Researcher: The target is the bacterial cation tolerance protein CutA: MPHTDAVVVMTTVASPDEGATLVRALLERRLIACGTLLPGSRSLYRWEGRIADEQETVILMKTRSAVLHALERAFAELHPYKVPELLALEVQWGLEKYVNWINDETSMALLS

The starting nanobody, numbered sequentially along its chain, is: QVQLVETGGGLVQAGGSLRLSCVASGGTFDLIVAGWFRQAPGKERDFVAGIVLYTGTTYYQDSVKGRFTISRDNAKNTVYLQMNSLKPEDTAVYYCKAVVNDPDDPPTYEAVWGRGTLVTVSS

A model of the two together, with the target as the first chain:
């Protein structure tokens, strides 16, 4: 049975280059197993009485519930936005070898 | 409340061997990851070795690679550190650290330290 504490974490940044910088730093700290950058996104939201329409890069990261507190602290240090999108989505099921890889890549962060 | 107890420290001559044990107990829990750290007098606590309990994957500080082996016995909630070819610079208090999952719904995670066991390597 695969271990089920895996999560997909969503965030956004202004550009692919900012996203790559963030993902690389999180990988070096072993807070995520990988990050996928989805450039060319448009974010529409209400801001100060109008609808903003901004180009952003969505980042999907694979990690585990056990590191989320440490990930939050790292976001406060590293993410370019003051209040970043930081949403964890539970993984209901994952391929055992893939989930094991997520666990292996993120376990040393738990010992830090 | 999960507790970690280290045993196996002591005095040994350079070139000798010791085996440390770390037993986790206290309630219902799963060990997620565990490791050994050491603190020499006047120095900060340094990582020595770690193990992922589910997969058995191991990690070592470069200075102990090839000399130390971390292992586990999941049935006993025990982690071991086999220390061979000991050197005077290995002298330190060795601490066990583990992250445990309380499997209640929702699950919670807690990092726990042992009290340490002294290893002294004489020349």
């Amino acid at each position: 049975m695969p271990h089920t504490d895996a999560v997909v974490v969503m965030t956004t940044v202004a550009s692919p280059d900012e996203g790559a910088t963030l993902v690389r730093a999180l990988l070096e700290r072993r807070l995520i197993a990988c990050g996928t950058l989805l450039p060319g996104s448009r974010s529409l939201y209400r801001w100060e009485g109008r609808i903003a329409d901004e180009q952003e890069t969505v980042i999907l990261m694979k990690t585990r519930s056990a590191v989320l507190h440490a990930l939050e602290r790292a976001f406060a240090e590293l993410h370019p936005y003051k209040v970043p999108e930081l949403l964890a989505l539970e993984v209901q099921w994952g391929l055992e070898k893939y989930v094991n890889w997520i666990n292996d890549e993120t376990s040393m962060a738990l010992l830090s | 409340q999960v507790q970690l107890v280290e045993t196996g420290g002591g005095l040994v001559q350079a070139g000798g061997s010791l085996r440390l044990s770390c037993v986790a107990s206290g309630g219902t829990f799963d060990l997620i990851v565990a490791g050994w750290f050491r603190q020499a007098p006047g120095k900060e606590r340094d990582f020595v070795a770690g193990i992922v309990l589910y997969t058995g994957t191991t990690y070592y500080q470069d200075s102990v690679k090839g000399r130390f082996t971390i292992s586990r016995d999941n049935a006993k909630n025990t982690v071991y550190l086999q220390m061979n070819s000991l050197k005077p610079e290995d002298t330190a208090v060795y601490y066990c650290k583990a992250v445990v999952n309380d499997p209640d719904d929702p699950p919670t995670y807690e990092a726990v330290w042992g009290r340490g066991t002294l290893v002294t390597v004489s020349s």

Modeller: All structures and effects of edits here are predicted by computation, not measured.

Researcher: The first candidate is A34V+G35L, in CDR1. The binder's Ala34 and Gly35 only graze target Leu111. What happens?

Modeller: It is a far poorer predicted binder than the start, with no reliable pose. There may be too little room for one or both branched side chains.

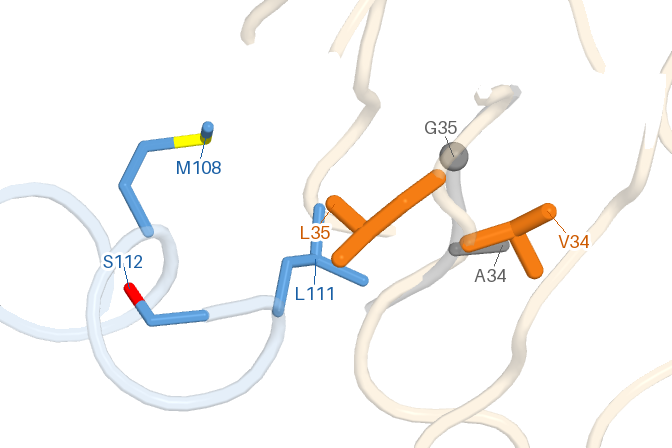
A34V+G35L near target Met108, Leu111 and Ser112, with old side chains gray, new ones orange and target residues blue. Dashes in these pictures mark polar contacts in a single prediction; the description keeps to bonds found in a majority of the models.

Researcher: And V33W+T55E? Binder Val33 rests against target Ser107, Leu110 and Leu111, while Thr55 in CDR2 touches target Asn100 and hydrogen-bonds to Asp104.

Modeller: That gives a much poorer predicted binder, which cannot be placed with confidence. Tryptophan may crowd the target helix, and glutamate may repel its Asp104.

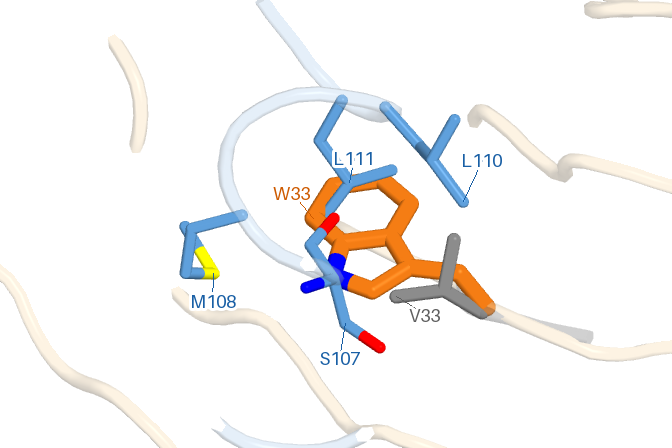
V33W overlaid on the earlier pose, beside target Ser107, Met108, Leu110 and Leu111.

Researcher: What about I32F+T57D? Binder Ile32 brushes target Arg64 and Leu110, and binder Thr57 hydrogen-bonds to target Asp104.

Modeller: It is a far poorer predicted binder, with an uncertain pose. Replacing a hydroxyl with a negative charge beside Asp104 is a plausible cause, though the phenylalanine could contribute.

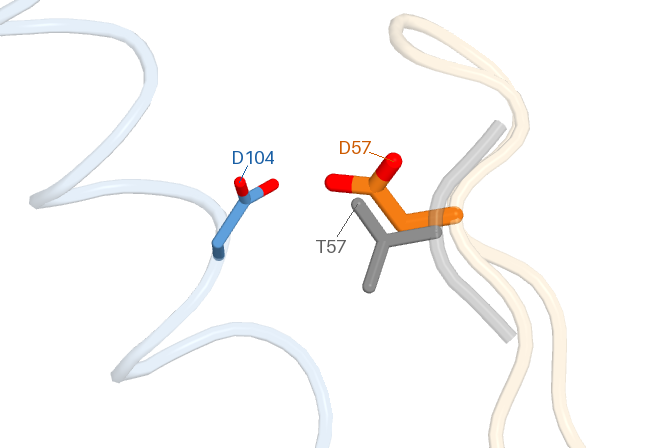
T57D beside target Asp104.

Researcher: V33M+Y59Q changes the valine on the target helix and CDR2's Tyr59, which lies against target Met108 and hydrogen-bonds to the Asp104 backbone. How does it fare?

Modeller: The result is a much poorer predicted binder, without a trustworthy pose. Flexible side chains may fit the helix less snugly than a compact valine and an aromatic ring.

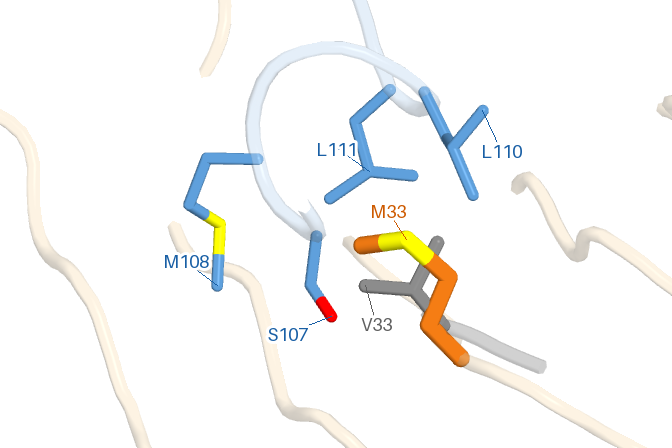
V33M with target Ser107, Met108, Leu110 and Leu111.

Researcher: And G50S+V52N, in CDR2? Binder Gly50 just reaches target Leu111, and binder Val52 skims target Asp104 and Ser107.

Modeller: This is a far poorer predicted binder, and its placement is unclear. The added polar groups might be buried without hydrogen-bond partners.

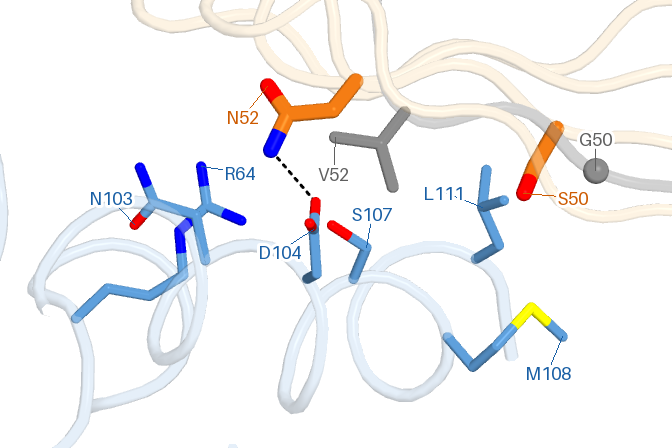
G50S+V52N near target Asp104, Ser107, Met108 and Leu111.

Researcher: I32W+A34Y puts aromatic rings where CDR1 lightly touches target Arg64, Leu110 and Leu111. What follows?

Modeller: A poorer predicted binder, so the start remains the incumbent. Binder Trp32 lies against target Asp5 and Arg64, but Tyr34 still only grazes target Leu111, and binder Lys97 loses its hydrogen bond to the target's Ser112 backbone. The added bulk may disturb the neighbouring fit.

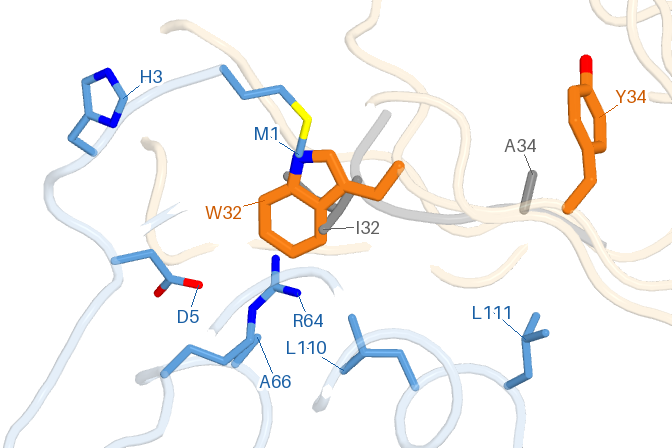
I32W+A34Y with target Asp5, Arg64, Leu110 and Leu111.

Researcher: Next is Y59V+Y109L. Binder Tyr59 meets target Asp104 and Met108, while Tyr109 in CDR3 hydrogen-bonds to target Asp5 and touches Ser65 and Ala66.

Modeller: This is a better predicted binder and becomes the incumbent. The pose shifts, with binder Leu109 against target Leu110, and binder Val59 keeping the Met108 contact without the hydrogen bond. Binder Val33, Val52 and Pro107 gain packing on target Met108, Ser107 and Asp5 respectively, while binder Val33, Phe47 and Thr55 lose it on Leu110, Met108 and Asn100. The hydrophobic leucine pairing may favor the new seating, but neither edit is isolated.

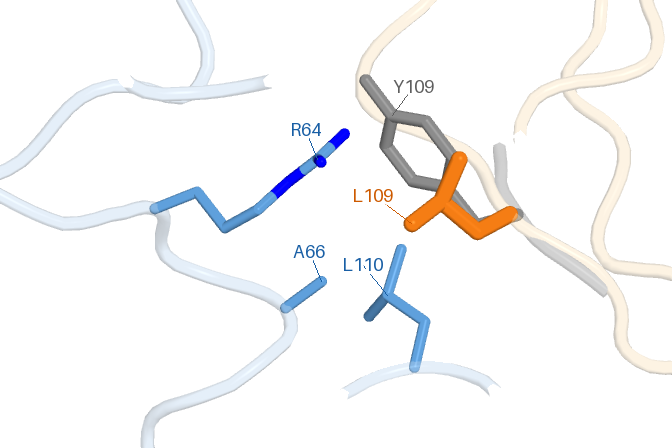
Y109L near target Arg64, Ala66 and Leu110, with the old binder overlaid on the new pose.

Researcher: What of Y54R+V59Y? Binder Tyr54 in CDR2 now only brushes target Asn100 and Asp104, and Val59 sits on target Met108.

Modeller: A better predicted binder results, and both edits carry forward. Binder Arg54 rests on Asn100 and forms a salt bridge with Asp104. The restored Tyr59 contacts target Arg30 and Met108, and framework Phe47 regains Met108. Charge pairing and broader packing could both help.

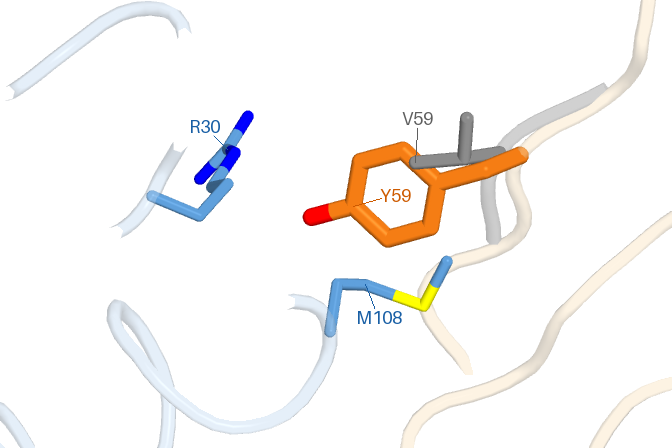
V59Y with target Arg30 and Met108.

Researcher: And G35N+G50D? Both binder glycines lightly touch target Leu111, and Gly50 also skims target Met108.

Modeller: Against the incumbent, it is a far poorer predicted binder, with no dependable pose. The glycines probably leave space for these hydrophobic target side chains, which polar replacements would suit badly.

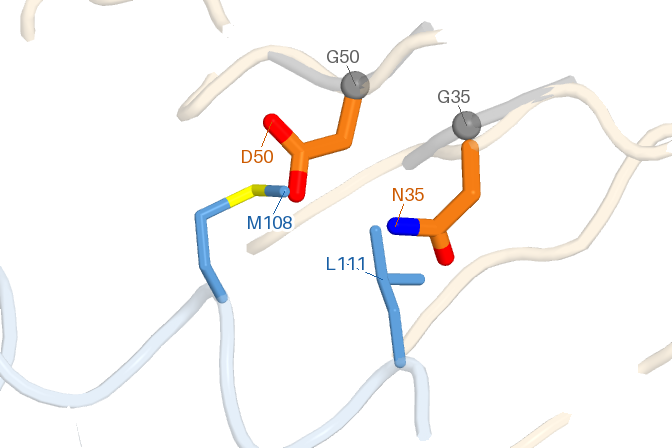
G35N+G50D overlaid on the earlier pose, near target Met108 and Leu111.

Researcher: A34Y+R54F replaces the binder alanine grazing target Leu111 and the arginine paired with target Asp104. How does that compare?

Modeller: It makes a much poorer predicted binder. Binder Phe54 still touches target Asn100 but cannot form the salt bridge, and Tyr34 adds no real packing. Binder Val33 and Pro107 lose their hold on target Ser107 and Asp5. The missing charge likely matters, although A34Y also appears in an earlier poorer candidate.

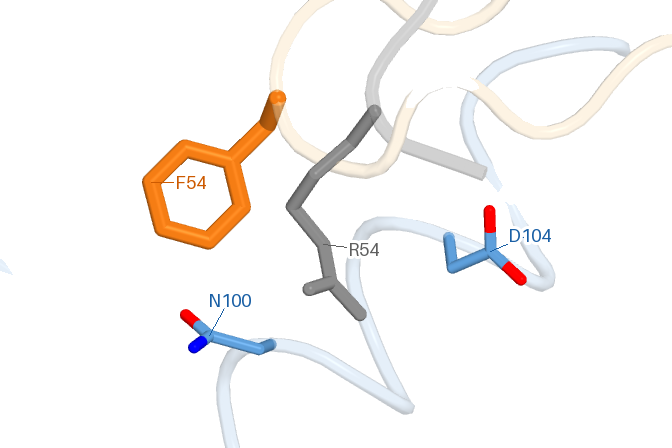
R54F beside target Asn100 and Asp104.

Researcher: What about G35P+R54E, changing the binder glycine by target Leu111 and that same arginine?

Modeller: This is a far poorer predicted binder, lacking a credible pose. Glutamate would face target Asp104 with a like charge, and proline may distort the binder's backbone.

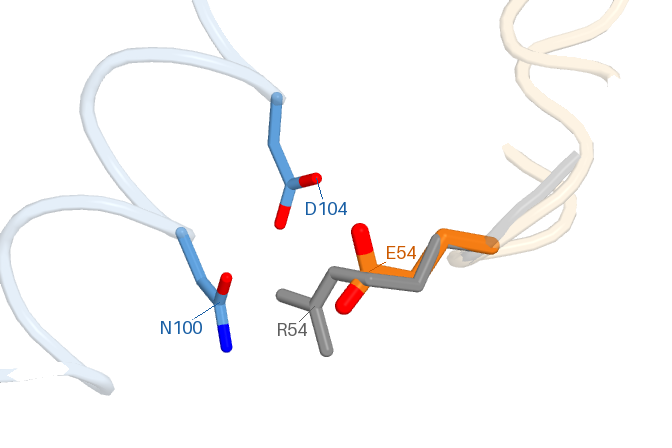
R54E overlaid on the earlier pose, beside target Asn100 and Asp104.

Researcher: Then T55I+T57R? In the incumbent, Thr55 leans on target Asp104, and Thr57 has no consistent partner.

Modeller: The pair yields a better predicted binder, the new incumbent. Binder Ile55 keeps the Asp104 contact, and Arg57 forms a salt bridge with target Glu105, though it also nears the positive target Arg30. The attraction plausibly outweighs that repulsion, but isoleucine may share the credit.

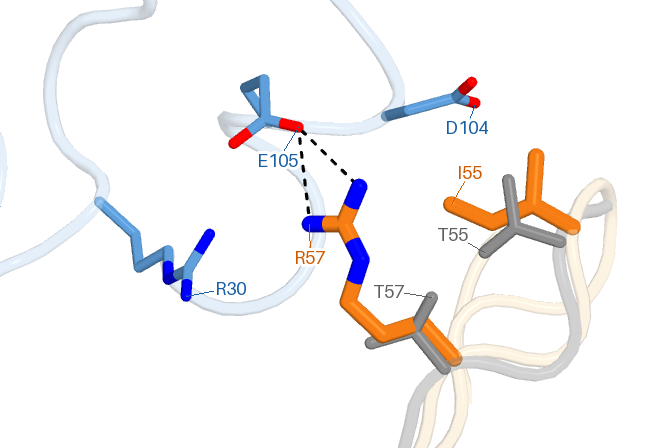
T55I+T57R with target Arg30, Asp104 and Glu105.

Researcher: And L53W+E110V? Neither Leu53 in CDR2 nor Glu110 in CDR3 has a lasting target contact.

Modeller: It is about as good a predicted binder, so the incumbent stays. Neither new side chain engages the target, which may explain why. Binder Val52 gains contact with target Met108 without evident benefit.

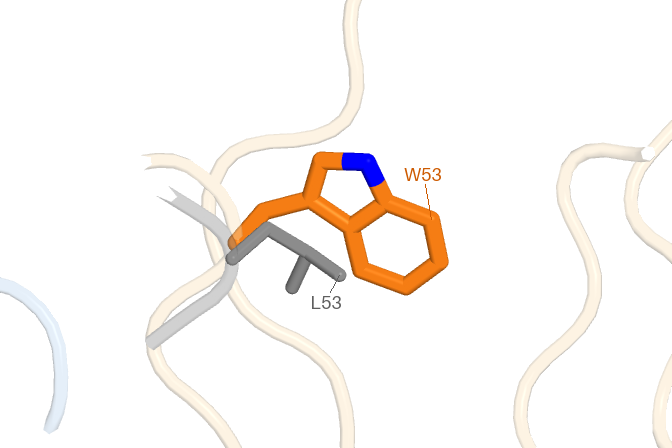
L53W, with no target residue close enough to draw.

Researcher: What about L31I+N101E? Leu31 in CDR1 and Asn101 in CDR3 also lack steady partners on the target.

Modeller: As a predicted binder it is essentially unchanged, and the edits are not kept. Both replacements stay off the interface, where they presumably matter little.

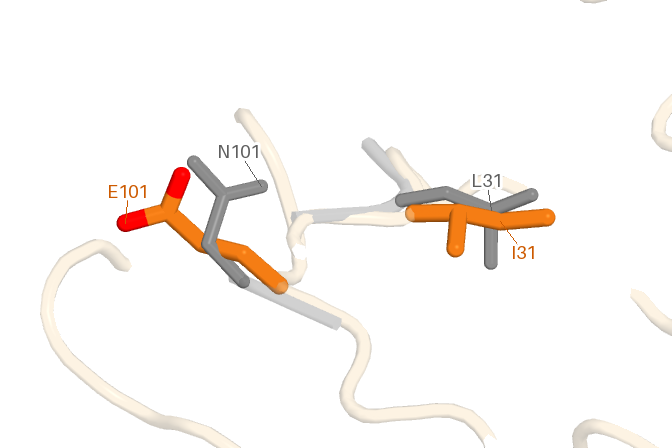
L31I+N101E, with no target residue near enough to show.

Researcher: How about V52T+K97S? Binder Val52 rests on target Ser107, and Lys97 in CDR3 lies against target Leu111 and hydrogen-bonds to its backbone.

Modeller: That is a far poorer predicted binder. Binder Thr52 contacts target Met108 instead, Ser97 hardly reaches target Leu111, and binder Leu109 loses its packing on target Leu110. Serine is probably too short to replace lysine's hydrogen bond, though threonine's polarity could also cost something.

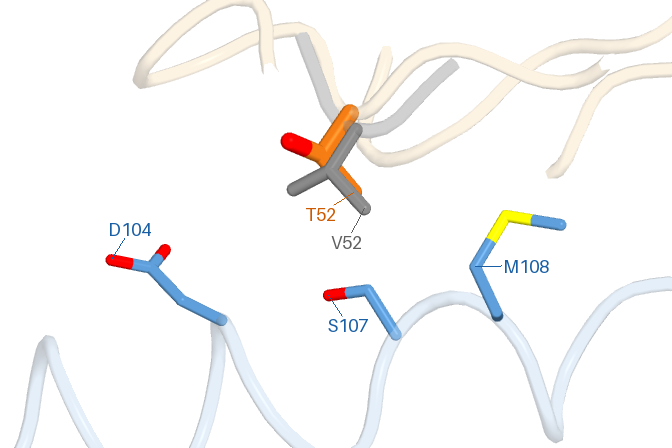
V52T with target Asp104, Ser107 and Met108.

Researcher: And G35Y+R57V? Binder Gly35 grazes target Leu111, while binder Arg57 pairs with target Glu105 near Arg30.

Modeller: A much poorer predicted binder emerges, with no reliable pose. Valine cannot make the salt bridge, and tyrosine may overfill the space beside Leu111.

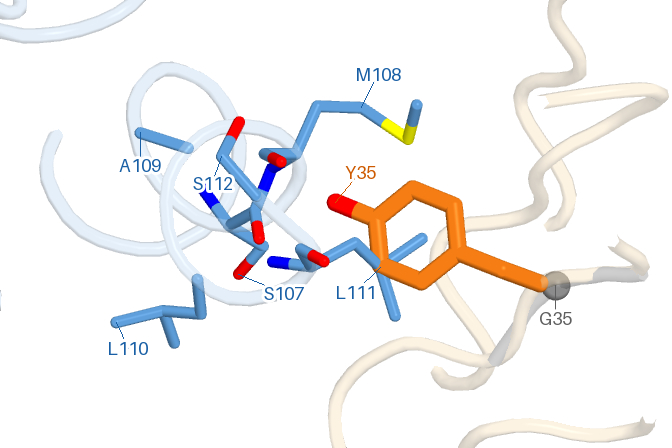
G35Y overlaid on the earlier pose, near target Ser107 through Ser112.

Researcher: Which design is best overall?

Modeller: The incumbent, carrying Y54R+T55I+T57R+Y109L. It is a far better predicted binder than the start, with a confidently modelled interface: QVQLVETGGGLVQAGGSLRLSCVASGGTFDLIVAGWFRQAPGKERDFVAGIVLRIGRTYYQDSVKGRFTISRDNAKNTVYLQMNSLKPEDTAVYYCKAVVNDPDDPPTLEAVWGRGTLVTVSS

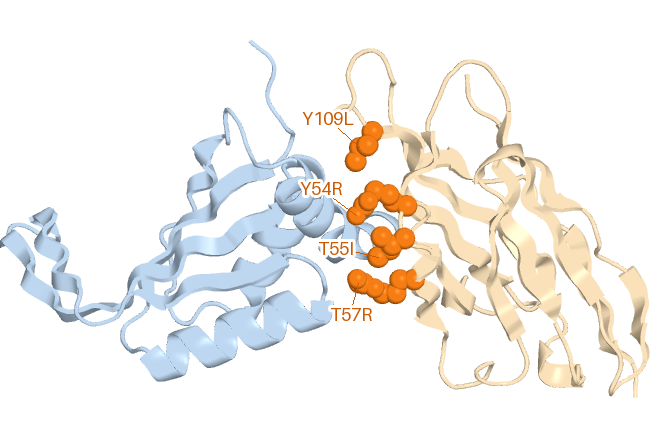
The whole final complex, with the target pale blue, the binder pale orange and side chains that differ from the start as orange spheres.

Researcher: What does this target want from a binder?

Modeller: The predictions favor positive charge facing the acidic part of the target helix, with binder Arg54 at Asp104, binder Arg57 at Glu105, and Ile55 packing alongside. They also favor hydrophobic cover for target Ser107, Met108, Leu110 and Leu111. The binder supplies this through compact valines at 33, 52 and 99, leucine at 109, and aromatic rings at 47 and 59. Its long Lys97 reaches the target's Leu111 backbone, and its Pro107 meets target Asp5.

Since the edits come in pairs, lessons about single positions are inferences. Still, the predictions favor keeping binder Ala34, Gly35 and Gly50 small, and avoiding acidic residues at 54, 55 and 57, extra bulk at 32 and 33, and a short side chain at 97.